# Reading a nanobody interface, swap by swap

The target, a bacterial DUF1566 domain-containing protein: MKAKKIATLILTVSAVHAAAEHHQTAVADHRSAAWQIEAYSTAAPEFIGRSATIIGISGDVLREGSNGWICQSANPRPVPEAGWSSAHEAMAACHDGEGMKWMTGYMAGEKPQMTRDTFMWMLHGDMGEDNTKPAVFDKGDSTPGEWIESGPHLMLMPKDPASLAHFPTNFDTGAPYVMFSGTDYAHLMIPVTGYYQYQPESAPK

The starting nanobody: QLQLVESGGGLVQAGGSMRLSCAASRNTFYYVTGWHRQAPGKQRELVAKIIIIVTDEADSVKGRFTISRDNTKNTVYLQMNSLKVEDTAVYYCAADEAQRKNTYWGQGTQVTVSS

The predicted pose of the binder on its target:
């Protein structure tokens, strides 16, 4: 029924011909397949995102891809009732099948069982993390000085986290650095243009 | 405060089918969500889990049981086909936030497979 918004608009008949058609008022439908496909596929360069599989916040495959990449929201926070307000808030990310192993290991609290290093793209950045440890969702709970709300970046997810032990961990130089150093989830953050847009005070001088 | 409520259990003849539902009080997309079962006198064992889109069913039920979800209804399903008497157990839904060391459990639903 109905409500559809408008169609009818009106009902009638009448009308619907007024200046505003019925469907004008959808608050951006961020739960729609169309919005989510655009938001998540653009988390990687277009030559990846255009052919990637897109997974929606409902867990459904919204688009089957052909290149072995998978794009989705990676924000572990509760999904707002209206959906994510932006690709940044969704923490949209693209990864491949090895990256899926990293993510599923992380979610299960287990060491990821990967067969090779892989990469994940987040060209919309993220909502912030404690650089030293996983599962911190709010700046107020973060280790002082370690909160970073990232802009566009690439990540290297290592088969062996110890292989990153010699990289720096500080995020304020513009150079790649290790997030979650010393854990099974250590990965290399690789800033690209715009990385500090959400936290300009952390940009190198 | 995630709450999980199972439904769909009951009595079924061997060879039959049954679908269990687990209704969650909010979206569980970022949980390791799944089904465990406990037969009388046995330890609770994992039956099936889903992480994002990756599903895994225990060897003892693989090919007969399928886990799926509909997050628009915040619901996870276990489709059980070709049921055997040894599938008789209380089935529990679980959602696990392993990085935060939180596991949420439903109350369980009894499945009884008669010969």
């Amino acid at each position: 029924m109905k409500a559809k918004k408008i169609a009818t608009l009106i009902l009638t008949v009448s009308a619907v011909h007024a200046a505003a058609e019925h469907h004008q008022t959808a608050v951006a439908d961020h739960r729609s397949a169309a919005w989510q496909i655009e938001a998540y596929s653009t988390a990687a360069p277009e030559f990846i995102g255009r052919s990637a599989t897109i997974i929606g916040i409902s867990g459904d495959v919204l688009r089957e891809g052909s290149n072995g990449w998978i794009c989705q929201s990676a924000n572990p926070r509760p999904v707002p009732e209206a959906g994510w307000s932006s690709a940044h808030e969704a923490m949209a990310a693209c990864h491949d099948g090895e990256g899926m192993k990293w993510m599923t290991g992380y979610m299960a609290g287990e060491k990821p069982q990967m067969t090779r290093d892989t990469f994940m793209w987040m060209l919309h950045g993220d909502m912030g993390e404690d650089n030293t440890k996983p599962a911190v969702f709010d700046k107020g709970d973060s280790t002082p000085g370690e909160w970073i709300e990232s802009g566009p970046h690439l990540m290297l997810m290592p088969k062996d986290p110890a292989s990153l032990a010699h990289f720096p961990t500080n995020f304020d130089t513009g150079a790649p650095y290790v997030m979650f150093s010393g854990t099974d989830y250590a990965h290399l953050m690789i800033p690209v243009t715009g990385y500090y847009q959400y936290q300009p005070e952390s940009a190198p001088k | 405060q995630l709450q999980l409520v199972e439904s769909g259990g009951g009595l079924v003849q061997a060879g039959g089918s049954m679908r269990l539902s687990c209704a969650a009080s909010r979206n569980t997309f970022y949980y390791v969500t799944g089904w465990h079962r406990q037969a009388p006198g046995k330890q609770r064992e994992l039956v099936a889990k889903i992480i994002i889109i990756v599903t895994d069913e225990a060897d003892s039920v693989k090919g007969r049981f399928t886990i799926s979800r509909d997050n628009t209804k915040n619901t996870v399903y276990l489709q059980m086909n070709s049921l055997k008497v040894e599938d008789t157990a209380v089935y529990y839904c679980a959602a696990d936030e392993a990085q935060r060391k939180n596991t949420y459990w439903g109350q369980g639903t009894q499945v009884t497979v008669s010969s």

The site spans a target helix (M100 to A108), strands and loops around I55 and S73, and loops carrying P134 and Y185. The binder meets it with three loops, CDR1 to CDR3. Numbering is sequential along each chain, with no antibody scheme.

All structures and outcomes here are computed predictions, and none has been measured. Each variant is built on the reference, the best design so far. Swapped residues are the binder's, and their contact partners are the target's.

## 1. Across three loops

What does Y30→N + V32→W + I52→L + Q99→I do, where Y30 hydrogen-bonds to target S73, V32 and I52 touch the helix, and Q99 bonds to Y106 and Y185?

The ranking holds level, so the start remains the reference. N30 bonds to the N75 and R77 backbones, while I99 loses glutamine's bonds but gains one to M107. Gains may offset losses.

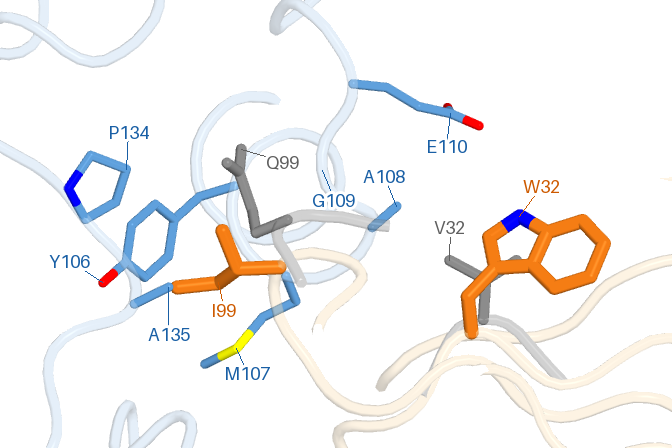
Q99→I and V32→W near target Y106 and A108, with old side chains gray, new ones orange and target residues blue. Here and below, any dashes link polar atoms that lie close in one sampled model; the text follows the consensus of the predictions, so the two can differ.

## 2. Positions 29 and 96

F29 rests on target I55 and G59, while D96 has no lasting partner. How does F29→N + D96→I fare?

Computed binding is about unchanged. N29 touches S58 instead and I96 stays unengaged, suggesting the ring is dispensable here.

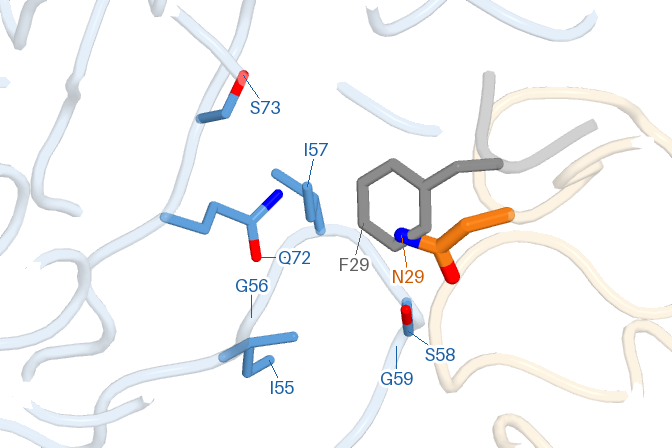
F29→N beside target I55, S58 and G59.

## 3. Neighbours in CDR2

I53 touches target I55, and V54 touches M100 and T104. What follows from I53→V + V54→I?

The variant ranks higher and becomes the reference. V53 now meets target M100, I54 keeps T104, and binder I52 gains T104. Moving one carbon between neighbours may seat the loop better on the helix.

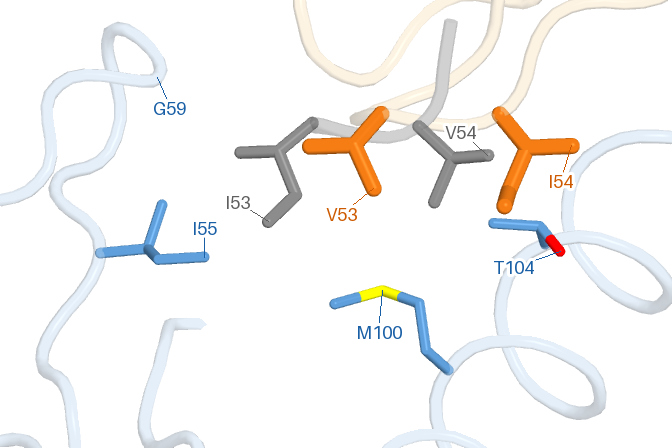
I53→V and V54→I near target I55, M100 and T104.

## 4. Positions 26 and 99

What about R26→K + Q99→W, where R26 bonds to the target's V79 backbone and Q99 lies against Y106, A135 and Y185?

Computed binding goes up, and both swaps carry forward. K26 has no steady partner. W99 keeps the backbone bonds to Y106 and M107 and adds G109 and P134, so broader packing may contribute.

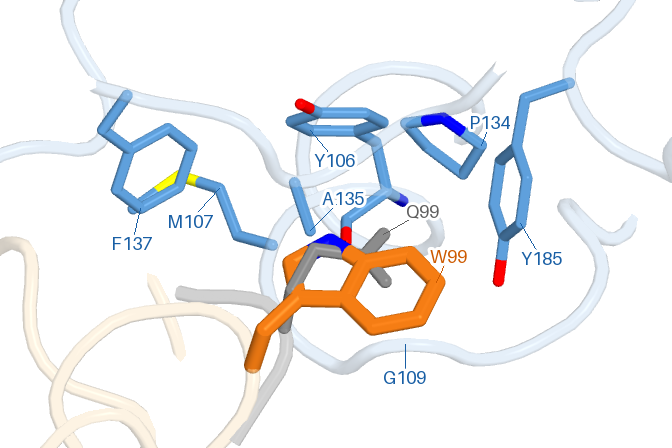
Q99→W among target Y106, G109, P134 and Y185.

## 5. Facing the helix

I51 covers target T104 and M107, and I52 covers M100, M103 and T104. Does I51→P + I52→L suit this surface?

The modelled interaction gets weaker. P51 trades M107 for A108, and L52 loses T104. Proline's constrained backbone may be responsible, though it is not tested alone.

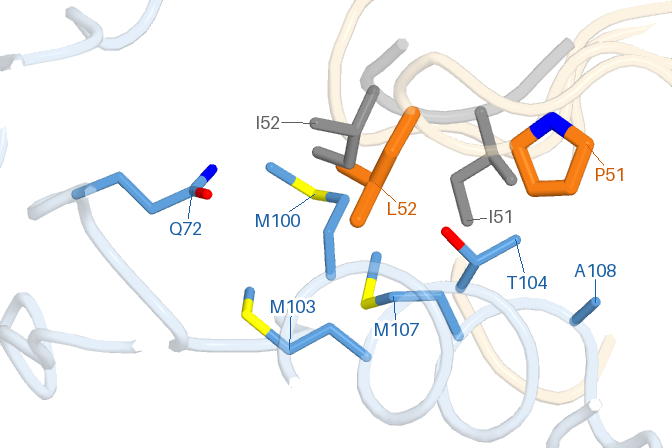
I51→P and I52→L against target M100, T104 and M107.

## 6. Ring size and charge

Y30 bonds to target Q72 and S73, V32 touches A108, I54 touches T104, and W99 touches Y106. Where does Y30→G + V32→K + I54→V + W99→F land?

It ranks lower. V54 and F99 keep similar packing and K32 forms a salt bridge with E110, but G30 only grazes M107. Removing that side chain entirely may outweigh the new charge pair.

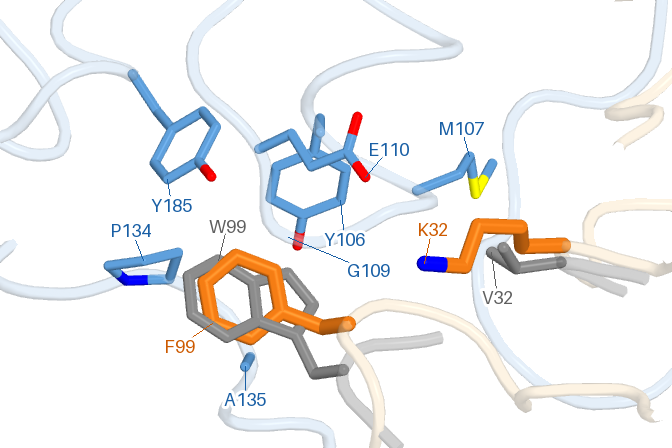
W99→F and V32→K near target Y106, E110 and Y185.

## 7. CDR1 with CDR2

How does Y30→W + Y31→H + I51→L + I54→L compare, given that Y30 bonds to target Q72 and S73, Y31 skims P78, and both isoleucines touch T104?

It comes out far behind in the prediction. W30 bonds to the I57 backbone instead, H31 has no stable contact, and both leucines retain T104. The altered shapes may fit poorly despite similar chemistry.

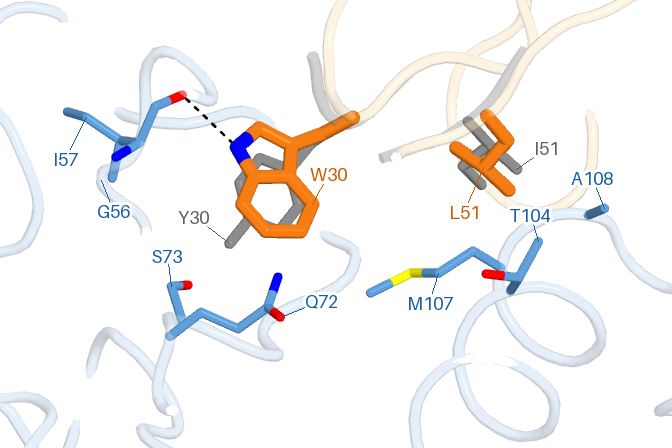
Y30→W and I51→L near target I57, Q72 and T104.

## 8. Within CDR1

N27 bonds to the target's S58 backbone, and F29 lies on I55, S58 and G59. What comes of N27→R + F29→Y?

Computed binding goes down sharply. R27 merely brushes I57, while Y29 bonds to Q72 and binder Y30 loses its own bond there. The larger side chains may disturb how CDR1 sits.

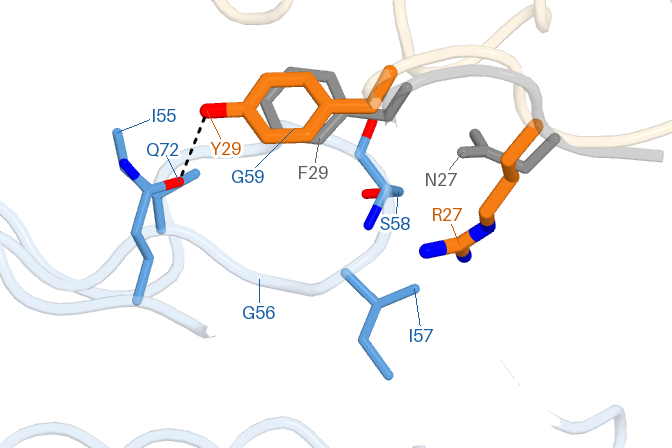
N27→R and F29→Y beside target I57, S58 and Q72.

## 9. Positions 32 and 99

With V32 on target A108 and W99 spanning Y106 and Y185, what does V32→P + W99→I bring?

The pair is expected to reduce affinity greatly. P32 keeps A108, but I99 loses Y185 and both backbone bonds. Isoleucine is tolerated in variant 1, so proline or the combination may be the problem.

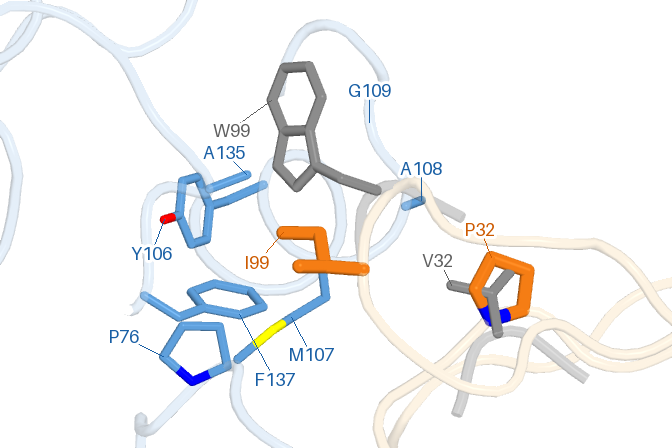
W99→I and V32→P near target P76, Y106 and A108.

## 10. Positions 32 and 98

V32 touches target A108, and A98 sits among P76, M107 and F137. How is V32→Y + A98→V received?

The modelled interaction gets much weaker. Y32 bonds to E110, but V98 shifts to A108 and binder W99 loses its M107 backbone bond. Valine's branch close to the backbone might displace CDR3.

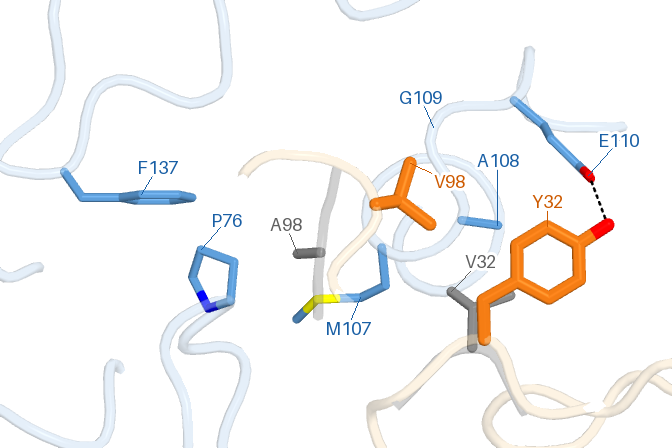
A98→V and V32→Y near target M107, A108 and E110.

## 11. Nonpolar side chains

F29 touches target I55, I51 touches T104, V53 skims M100, and W99 bonds to Y106. What does F29→K + I51→V + V53→D + W99→L do?

It ranks far lower, and the binder shifts position. Of the four, only L99 holds a steady contact, with M107. Placing charges against nonpolar surface is a plausible cause.

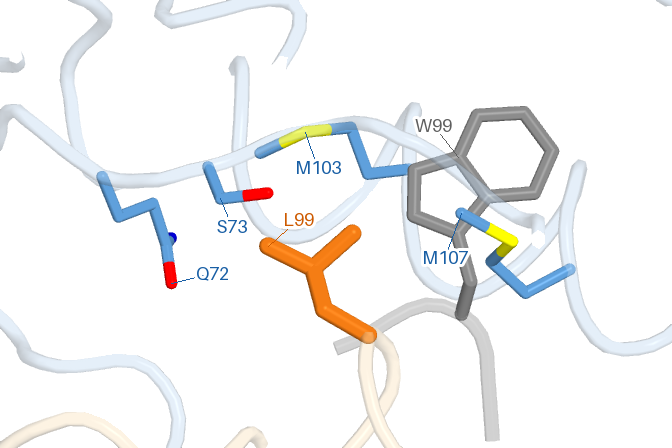
W99→L near target M103 and M107, with the old binder overlaid on the new pose.

## 12. Beside target P78

Y31 grazes target P78 and E97 rests against it. Does Y31→I + E97→L matter?

Computed binding goes far down. Neither replacement keeps a steady contact, and binder Y30 and I51 each lose packing on the helix. The small direct losses hardly explain so large an effect.

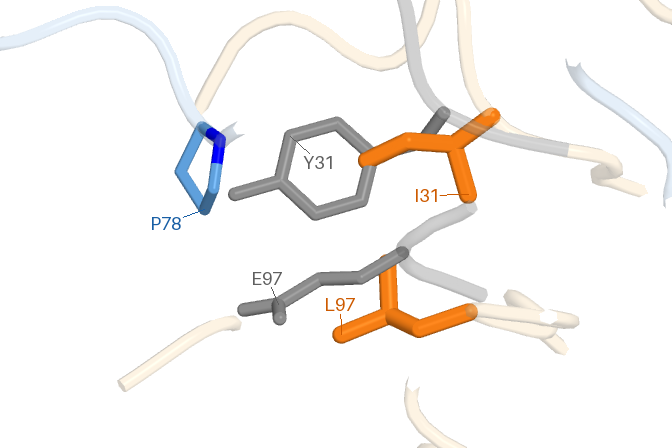
E97→L and Y31→I around target P78.

## 13. Positions 33 and 98

T33 has no regular partner, while A98 meets target P76, M107 and F137. What happens with T33→L + A98→P?

The prediction puts it far behind. P98 keeps P76 and M107, but the binder moves and its N27 lets go of target S58. Either swap could act indirectly through loop shape.

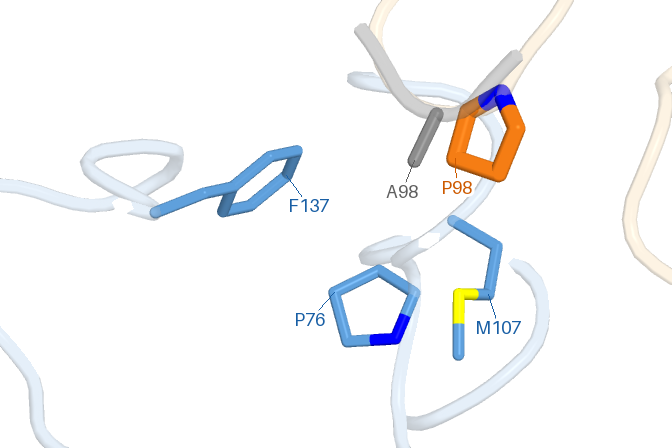
A98→P among target P76, M107 and F137.

## 14. CDR2 with CDR3

I51 and I52 lie on the target helix, W99 bonds to Y106 and M107, and binder K101 bonds to A135. How does I51→V + I52→L + W99→Q + K101→R fare?

It comes out ahead in the prediction and becomes the reference. L52 adds M107, Q99 preserves both backbone bonds, R101 adds packing against A135, and binder R100 forms a salt bridge with target E110. These gains probably share the credit, and glutamine need not outperform tryptophan by itself.

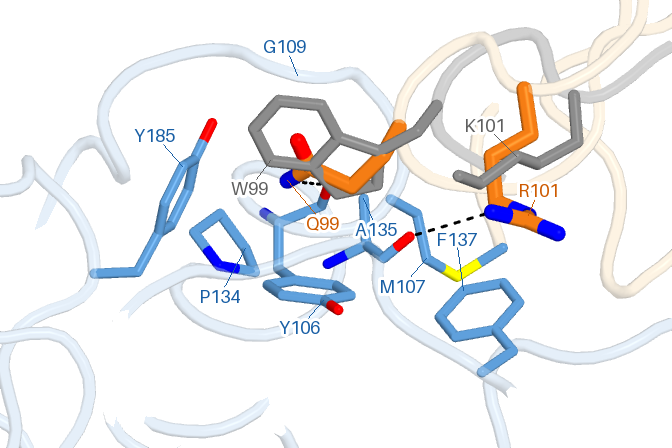
W99→Q and K101→R near target Y106, A135 and F137.

## 15. Neighbours in CDR3

A98 touches target P76 and M107, while Q99 bonds to Y106 and reaches P134 and Y185. What results from A98→M + Q99→L?

These swaps are expected to reduce affinity. M98 keeps the same partners, but L99 loses the Y106 bond, P134 and Y185. Branched leucine may lack the necessary reach.

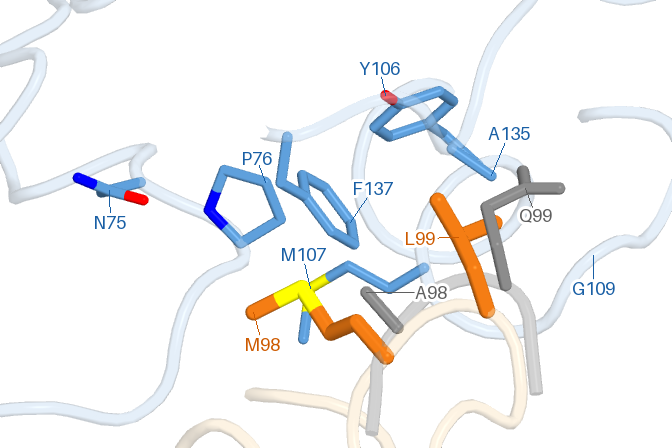
Q99→L and A98→M near target P76, Y106 and M107.

## 16. Positions 54 and 99

I54 touches target K101 and T104, and Q99 bonds to Y106. Where does I54→S + Q99→M rank?

It ranks about level, and the reference stays. S54 only skims T104. M99 loses the Y106 bond yet still reaches P134 and Y185, suggesting that packing can stand in for that bond.

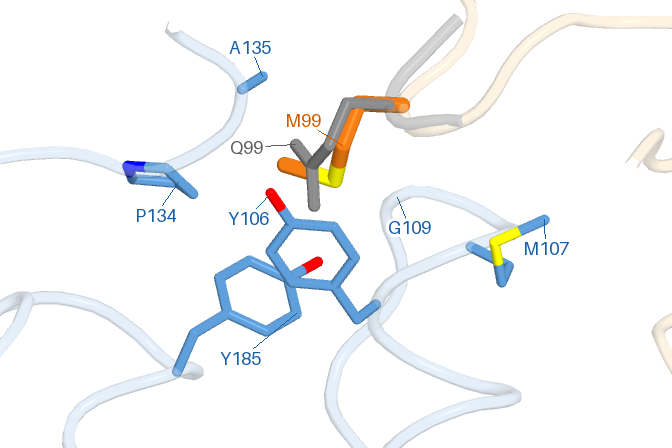
Q99→M among target Y106, P134 and Y185.

## 17. CDR1 with CDR3

N27 bonds to target S58, Y30 to Q72 and S73, and R101 to A135, while A98 touches P76. What does N27→D + Y30→Q + A98→L + R101→Y change?

Computed binding hardly moves, so the reference stands. Those hydrogen bonds disappear, but D27 forms a salt bridge with target R31 and L98 spreads onto Y106, A135 and F137, perhaps compensating.

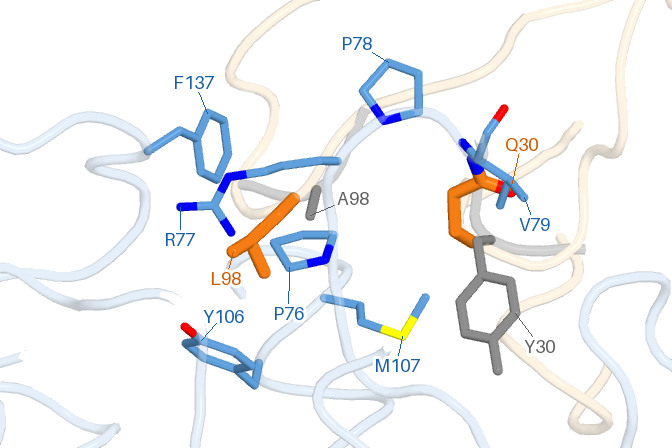
Y30→Q and A98→L near target P76, M107 and F137.

## What this target wants

The best design is variant 14: QLQLVESGGGLVQAGGSMRLSCAASKNTFYYVTGWHRQAPGKQRELVAKIVLVITDEADSVKGRFTISRDNTKNTVYLQMNSLKVEDTAVYYCAADEAQRRNTYWGQGTQVTVSS

It ranks far above the start and has a confidently predicted interface. It carries R26→K + I51→V + I52→L + I53→V + V54→I + K101→R.

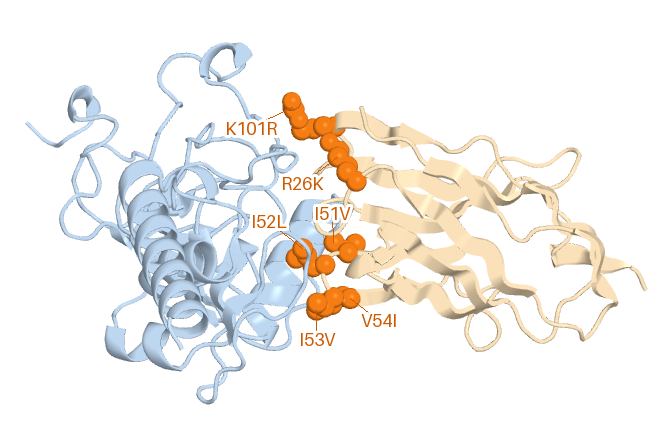
The final complex, with the target pale blue, the binder pale orange and side chains changed from the start as orange spheres.

The predictions favor aliphatic side chains at binder positions 51 to 54, facing target M100, M103, T104 and M107, although 54 accepts serine in one combination. At 99 they favor glutamine, tryptophan or methionine, which reach target Y185 while keeping the M107 backbone bond. Binder arginines 100 and 101 extend the interface to target E110 and A135.

In CDR1, the favored design uses N27, F29 and Y30 for hydrogen bonds and aromatic packing, though each can be replaced when other contacts form. Small V32 and A98 suit the surface around target M107, and binder Y31 and E97 are best retained.

The predictions argue against proline at 32, 51 or 98, charges at 29 and 53, and leucine at 99. Each appears only alongside other swaps, so these cautions are inferences.